# Reading a Nanobody Interface on a Rhodanese Domain, One Mutation at a Time

The target is a rhodanese domain-containing protein from *Deinococcus* sp. Leaf326.

Target sequence: MPGLTLVDLRADDDRGAAPLIAPGARQVLTLTLDEIEDGTHGLTPAAGSMVVVCERGARSQLAARYLRADGLDAQAWPGGWDSFAAALKDS

Starting nanobody, numbered straight along its chain: QVQLVESGGGLVQPRGSLRLSCAASGFTGIILLMSWYRQAPGKEREMVSTIDIFGSATNYSDSVKGRFTISRDNAKNTVYLHMNSLKPEDTAVYYCNAHSLLTNPWGQGTQVTVSS

Backbone model:
Amino acid sequence: MPGLTLVDLRADDDRGAAPLIAPGARQVLTLTLDEIEDGTHGLTPAAGSMVVVCERGARSQLAARYLRADGLDAQAWPGGWDSFAAALKDS
Amino acid sequence: QVQLVESGGGLVQPRGSLRLSCAASGFTGIILLMSWYRQAPGKEREMVSTIDIFGSATNYSDSVKGRFTISRDNAKNTVYLHMNSLKPEDTAVYYCNAHSLLTNPWGQGTQVTVSS
Repeated sequence: MPGLTLVDLRADDDRGAAPLIAPGARQVLTLTLDEIEDGTHGLTPAAGSMVVVCERGARSQLAARYLRADGLDAQAWPGGWDSFAAALKDS
Repeated sequence: QVQLVESGGGLVQPRGSLRLSCAASGFTGIILLMSWYRQAPGKEREMVSTIDIFGSATNYSDSVKGRFTISRDNAKNTVYLHMNSLKPEDTAVYYCNAHSLLTNPWGQGTQVTVSS
């Protein structure tokens, strides 16, 4: 099925305080930048198009670059969590 | 139907400028990101630039930073790529892409050719 895979890089505490809820998304995954850098993320092209979000935006940019280097279709949300959450809320 | 339509491509001399447009229509949900990608002959499609729904944050590939500017007109549901200081290596088909929660469509592309 089509749909966007969301990759949440935020630390456990931040995710617990503000969970990423996106019922229209294909899936929501939790990964760390380290897992993505090391190639231990387990993602394949079957995950489809991905948008990566982190608390402040910088880690997601690096993560998306690593995922694209692994041949995956990944983009970073250019802002941080607050703007991403606002975008989802306005939907 | 969800649709992305690119325009503005063409033939240009080195150090010239072009403005590409991508008009989005038929989306039932919010579009989180709009992006430009490009694909040169014999190469993989690569990310060029991305803009969020608010038009406030942008990303650029290293190869275009300082030369290309992405912008968005939410009233028209349209994204622009302002390309300055064009080089022969910018020659490619440029594709518009949208990321919404439900669908990630691509446009059909517009050819940009920078003569050598």

Every structure here is a computed model, and every shift in binding is a prediction, not a measurement.

## CDR1 and CDR2 around Q75 and W77

Begin in CDR2 of the binder, where D52 rests against the target's W77 and P78. Asparagine is almost the same size as aspartate but carries no charge. Which direction does binding move with D52N?

Result: Downward, by prediction. The parent keeps D52. The model finds no clear placement for the variant, so N52's contacts can't be read. The lost negative charge is the obvious suspect, yet the parent's contacts show no charged partner for it, so the cause stays open.

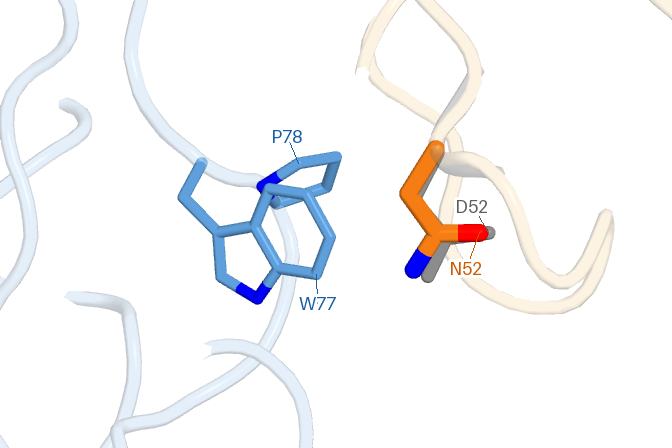
Close-up of D52N laid onto the earlier design's pose, with target residues W77 and P78; the old side chain is gray, the new one orange and the target's residues blue. Dashes in these pictures mark polar contacts in a single prediction; some don't hold up in repeat predictions, and the text doesn't count them.

Now CDR1. The binder's L32 sits against two aromatic residues of the target, W77 and F84. Glycine has no side chain at all. If L32G were made, would binding to the target suffer?

Result: Yes, binding is predicted to suffer, and the parent stands. No reliable position emerges for G32. The likely reason is simple: without leucine's side chain, nothing greasy is left to cover those aromatic rings.

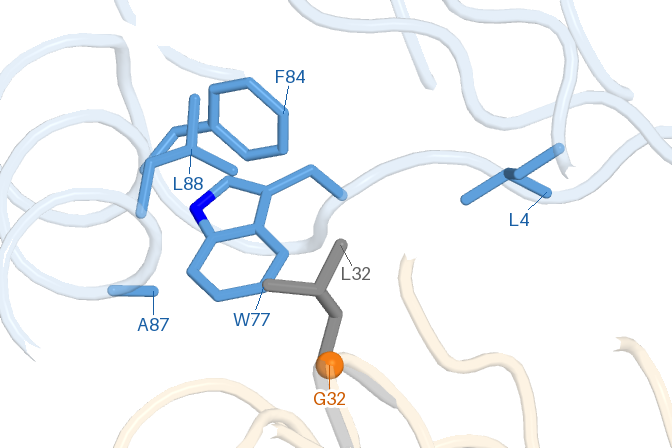
Close-up of L32G laid onto the earlier design's pose, near target residues L4, W77, F84, A87 and L88.

What about gentler swaps, made together? The parent's I30 touches the target's A87 and S91, L32 touches W77 and F84, and L102, in CDR3, touches G24. Suppose I30V, L32I and L102Y were introduced into the binder. What would happen to its binding?

Result: It would probably weaken, so none of the three is carried forward. The model can't place the variant with confidence. Two of the mutations keep a greasy side chain and the third brings in a larger, partly polar ring, but this step can't say which one does the harm.

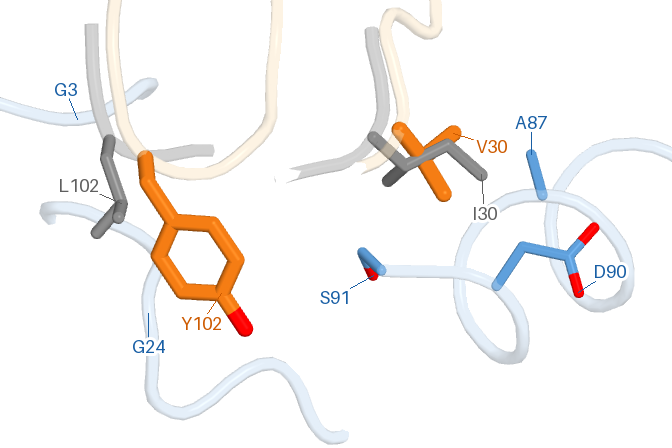
Close-up of L102Y and I30V, with target residues G3, G24, A87, D90 and S91.

Stay with L32 and its two aromatic neighbors, and with L102 on the target's G24. Add I53 in CDR2, which makes only slight contact with W77 and A87. Does the combination L32N, I53V and L102F hurt the binder's binding?

Result: Yes, it is predicted to hurt binding, and the parent is unchanged. Again the variant has no dependable modelled position. Polar asparagine is a poor match for W77 and F84, which may contribute, but the three mutations came as a package.

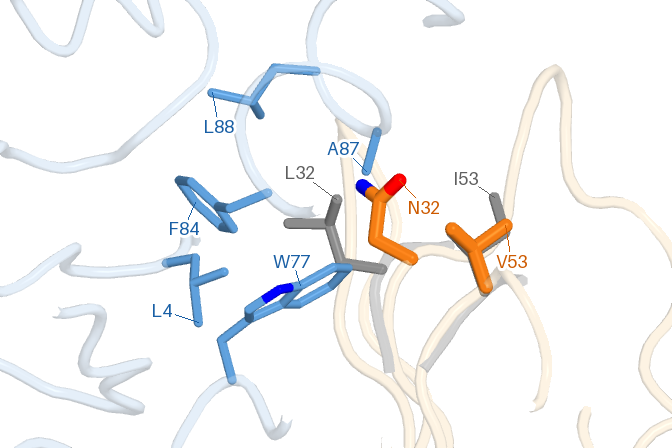
Close-up of L32N and I53V laid onto the earlier design's pose, with target residues L4, W77, F84, A87 and L88.

Next, a small residue. S35, in the binder's CDR1, only grazes the target's Q75. Is binding to the target diminished in the S35G variant?

Result: Yes, diminished, according to the prediction; S35 stays. No trustworthy arrangement comes out for G35. Glycine removes serine's small polar group, which may matter beside a polar glutamine, though so slight a contact doesn't fully explain the loss.

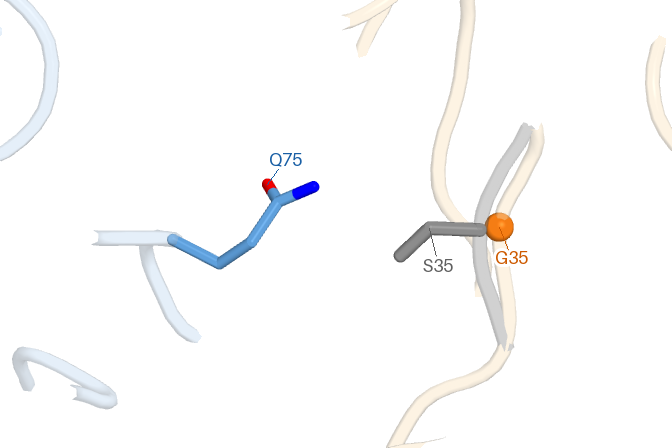
Close-up of S35G laid onto the earlier design's pose, with target residue Q75.

## CDR3 and CDR1 between L4 and F84

In CDR3, the binder's L101 does two jobs. Its backbone hydrogen-bonds with the backbone of the target's L4, and the residue also nestles among A22, G24, A25 and L88. Could L101R boost the binder's affinity for the target?

Result: No, it is predicted to weaken binding, so the parent keeps its leucine. The variant's contacts remain unresolved. Arginine is long and positively charged, and it probably sits badly among such small, mostly nonpolar neighbors.

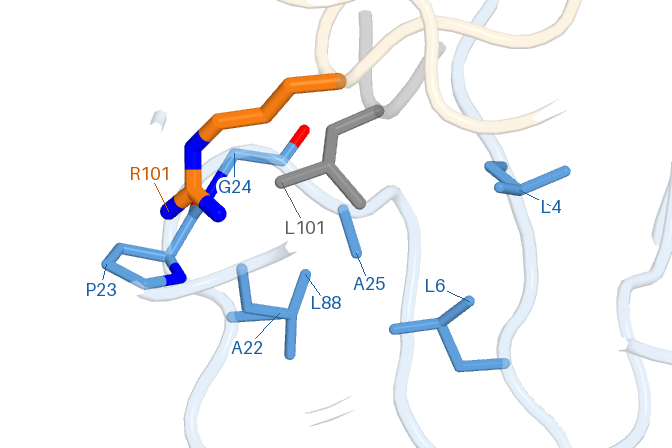
Close-up of L101R laid onto the earlier design's pose, with target residues L4, L6, A22, P23, G24, A25 and L88.

Back to L32, facing the target's W77 and F84. Glutamate is about as large as leucine but negatively charged. Which direction does binding move with L32E?

Result: Downward, the model predicts, and L32 remains. E32 can't be placed with any certainty. A charge set against nonpolar aromatic surface is the likely problem.

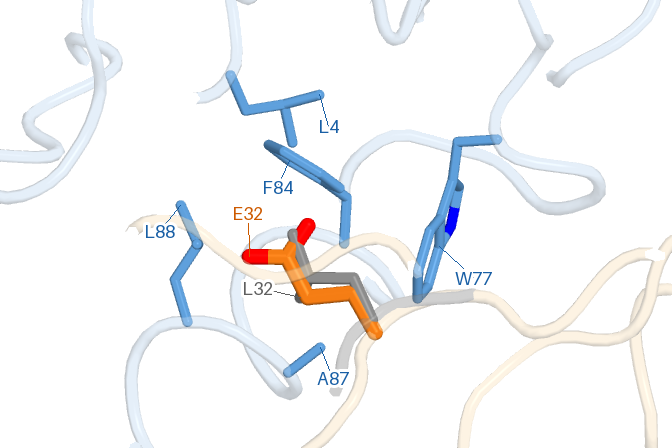
Close-up of L32E laid onto the earlier design's pose, with target residues L4, W77, F84, A87 and L88.

Here is another trio. L32 covers the target's W77 and F84, S100 makes a faint contact with L4, and L102 sits on G24. If L32I, S100T and L102F were made together, would binding to the target suffer?

Result: Yes, binding is expected to suffer, and the parent holds its place. The modelled contacts are too uncertain to interpret. All three changes are chemically modest, so nothing here singles out a culprit.

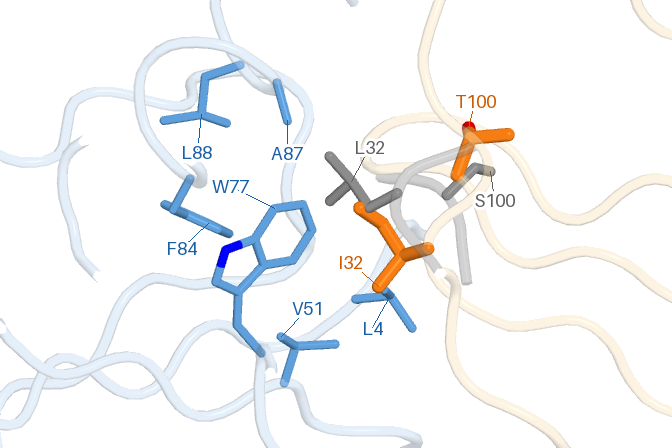
Close-up of L32I and S100T, with target residues L4, V51, W77, F84, A87 and L88.

## From P78 to S49

Return to CDR2, where the binder's small A57 lies against the target's P78. Suppose A57P were introduced into the binder. What would happen to its binding?

Result: It would probably weaken, and A57 is retained. The model doesn't settle on a position for P57. Proline is bulkier and stiffer than alanine, so it may disturb a close contact that alanine allows.

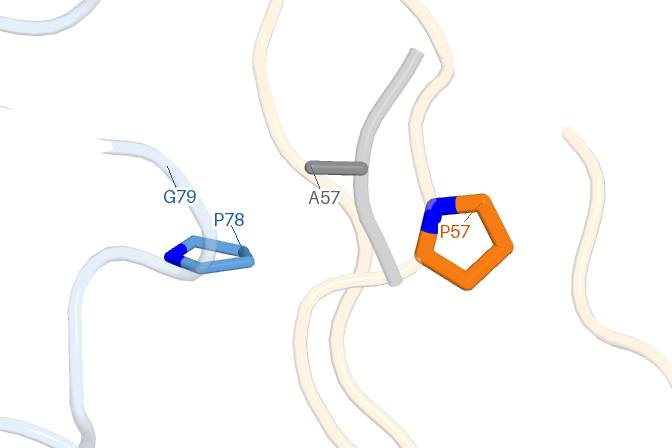
Close-up of A57P laid onto the earlier design's pose, with target residues P78 and G79.

Three polar positions now change at once. S35 grazes the target's Q75, H99 touches L4 and V51, and N104 touches S49. Does the set S35R, H99Q and N104H hurt the binder's binding?

Result: Yes, by prediction it hurts, and none of the three is kept. No clear set of new contacts can be given. Arginine is far larger than serine and adds a charge, which could crowd position 35, but the three effects can't be separated.

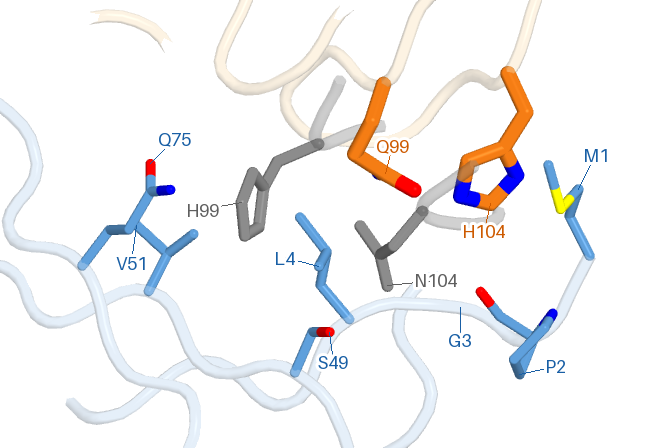
Close-up of H99Q and N104H, with target residues M1, P2, G3, L4, S49, V51 and Q75.

L102F has appeared twice in company. What does it do alone, with the parent's L102 resting on the target's G24? Is binding to the target diminished in the L102F variant?

Result: No, it is predicted to be essentially undiminished, but with no gain the parent stays as it was. F102 still rests on G24, while the binder's L101 loses its contact with L88. Both side chains are large and nonpolar, which may be why the swap is tolerated. It also suggests that L102F alone doesn't account for the losses in the two earlier combinations.

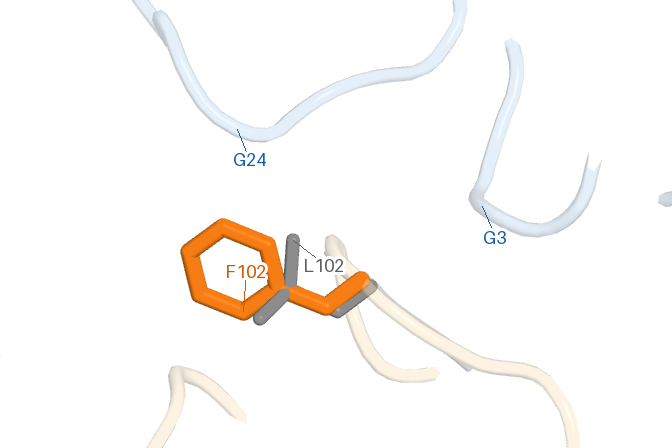
Close-up of L102F, with target residues G3 and G24.

## CDR2 at Q75 and W77

T50, in the binder's CDR2, hydrogen-bonds to the target's Q75. Valine is close to threonine in size but can't make that bond through its side chain. Could T50V boost the affinity of the binder for the target?

Result: Yes, it likely boosts binding, and by a large margin; the parent now carries V50. V50 only brushes Q75 and A76. Elsewhere the binder's F54 gains W77 and T58 gains a hydrogen bond to Q61, while L33 and A57 lose P78 and D62 loses its salt bridge with R65. Perhaps a nonpolar side chain simply suits this spot better than a polar one, even at the cost of a hydrogen bond.

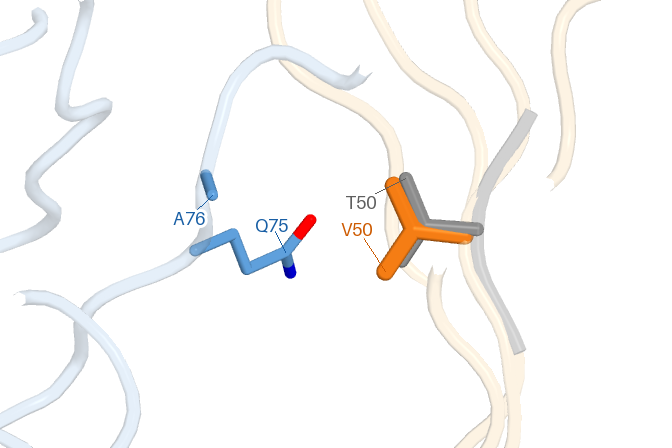
Close-up of T50V, with target residues Q75 and A76.

The parent is new, so an old question deserves another hearing. D52 still lies against the target's W77 and P78. Which direction does binding move with D52N this time?

Result: Downward again, and this time the predicted drop is large. D52 stays. As before, N52 has no clear modelled placement. The same swap fails on two parents, which strengthens the case for the acidic residue, although its contacts still don't reveal what the charge is doing.

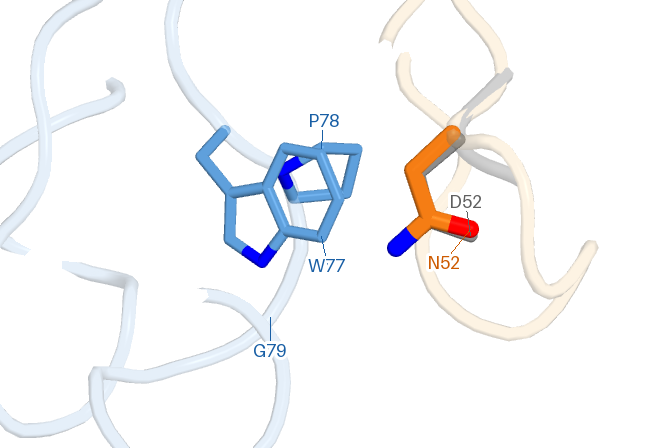
Close-up of D52N laid onto the earlier design's pose, with target residues W77, P78 and G79.

Beside it is I53, a large nonpolar residue that makes only glancing contact with the target's W77 and A87. If I53S were made, would binding to the target suffer?

Result: No, binding is predicted to improve greatly, and S53 joins the parent. S53 keeps the same glancing contacts. Around it, the binder's L33 gains Q75 and P78 and A57 regains P78, while I30 loses D90, Y37 loses its hydrogen bond to Q75 and F54 loses W77. With gains and losses this mixed, the contacts don't explain the size of the improvement.

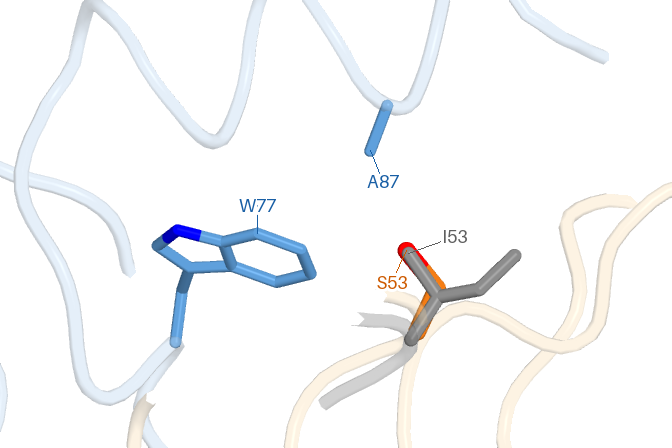
Close-up of I53S, with target residues W77 and A87.

## The wider interface, from G3 to D90

Three loops change together. In the parent, I30 touches the target's S91, S56 has no steady contact, and H99 touches L4, V51 and Q75. Suppose I30R, S56D and H99N were introduced into the binder. What would happen to its binding?

Result: It would likely improve, clearly though not dramatically, and all three mutations enter the parent. R30 forms a salt bridge with D90, and its side chain hydrogen-bonds to the backbone of A87. D56 still has no steady contact, and N99 keeps only V51. The binder's Y37 regains its hydrogen bond to Q75, while L32 loses W77 and L101 loses L88. The pairing of opposite charges at R30 and D90 is the likeliest source of the gain, but no variant isolates it.

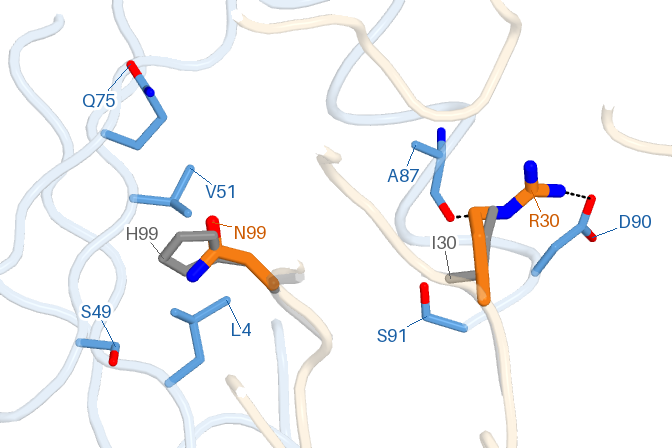
Close-up of H99N and I30R, with target residues L4, S49, V51, Q75, A87, D90 and S91.

Now the center of the interface. L33 touches the target's V51, Q75, W77 and P78; V50 touches Q75 and P78; F54 touches S83, A86 and A87. Does the combination L33F, V50T and F54Y hurt the binder's binding?

Result: Yes, it is predicted to hurt binding badly, and the parent is untouched. The whole binder settles differently on the target. F33 now meets L4, S49, M50, D73 and Q75, T50 barely reaches S49 and D73, and Y54 moves to Q75 and P78. The bulkier ring at 33 may not fit the old arrangement, but the blame can't be divided among the three. Restoring threonine at 50 does at least agree with the earlier gain from valine.

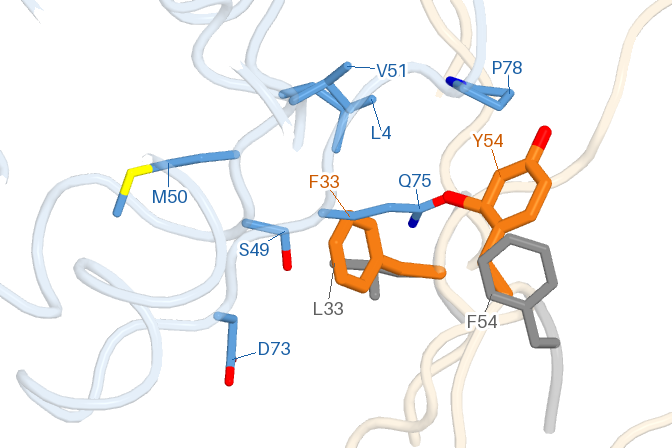
Close-up of L33F and F54Y, the old binder laid onto the new pose, with target residues L4, S49, M50, V51, D73, Q75 and P78.

Finally, D52 touches the target's W77 and P78, N59 hydrogen-bonds to Q61, and the backbone of L102 hydrogen-bonds with the backbone of G3. Is binding to the target diminished in the variant carrying D52T, N59S and L102T?

Result: Yes, greatly diminished, by prediction, so the parent survives intact. T52 still touches W77 and P78, S59 only skims Q61 and P78, and T102 rests on G24 without the bond to G3. The binder's Y37 and L101 pick up some contacts, while M47, V50 and F54 lose some. Serine is shorter than asparagine, which may explain the lost bond to Q61, but the three changes remain entangled.

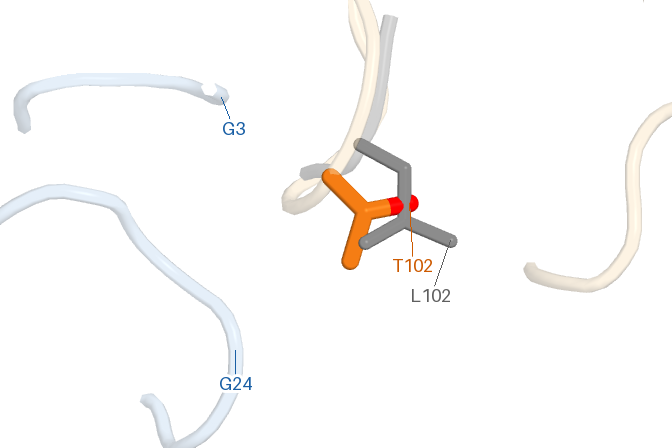
Close-up of L102T, with target residues G3 and G24.

The best design overall is therefore the parent that carries T50V, I53S, I30R, S56D and H99N. It is predicted to bind far better than the starting nanobody.

Final sequence: QVQLVESGGGLVQPRGSLRLSCAASGFTGRILLMSWYRQAPGKEREMVSVIDSFGDATNYSDSVKGRFTISRDNAKNTVYLHMNSLKPEDTAVYYCNANSLLTNPWGQGTQVTVSS

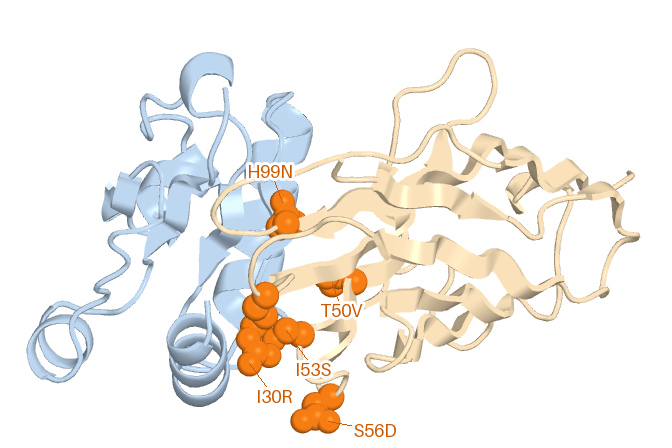
The whole final complex, with the target in pale blue, the binder in pale orange and the side chains that differ from the start shown as orange spheres.

## What this target wants from a binder

The predictions favor a nonpolar core ringed by a few well-placed polar and charged groups. At the core, L32 is best left as leucine: glycine and glutamate each fail alone, and isoleucine and asparagine appear only in losing combinations. Keep L33 and F54 too, with the caution that their replacements were tested only together. L101 should stay nonpolar among the target's small residues. Position 102 accepts leucine or phenylalanine, while tyrosine and threonine there remain unproven.

In CDR2, the predictions favor valine at 50 and serine at 53, small alanine at 57 against P78, and aspartate at 52, where asparagine fails twice. N59 is worth keeping for its hydrogen bond to Q61, though its loss was never tested alone. S35 is also worth keeping, since glycine there is predicted to weaken binding.

At the edge, a positive charge at position 30 can meet the target's D90. That is the most sensible reading of a step in which three mutations arrived together, and asparagine at 99 and aspartate at 56 share the same uncertainty.

What to avoid, then? Charge facing W77 and F84, or among A22, G24, A25 and L88; proline at 57; and the assumption that a hydrogen bond always earns its place. At position 50, the predictions favor giving one up.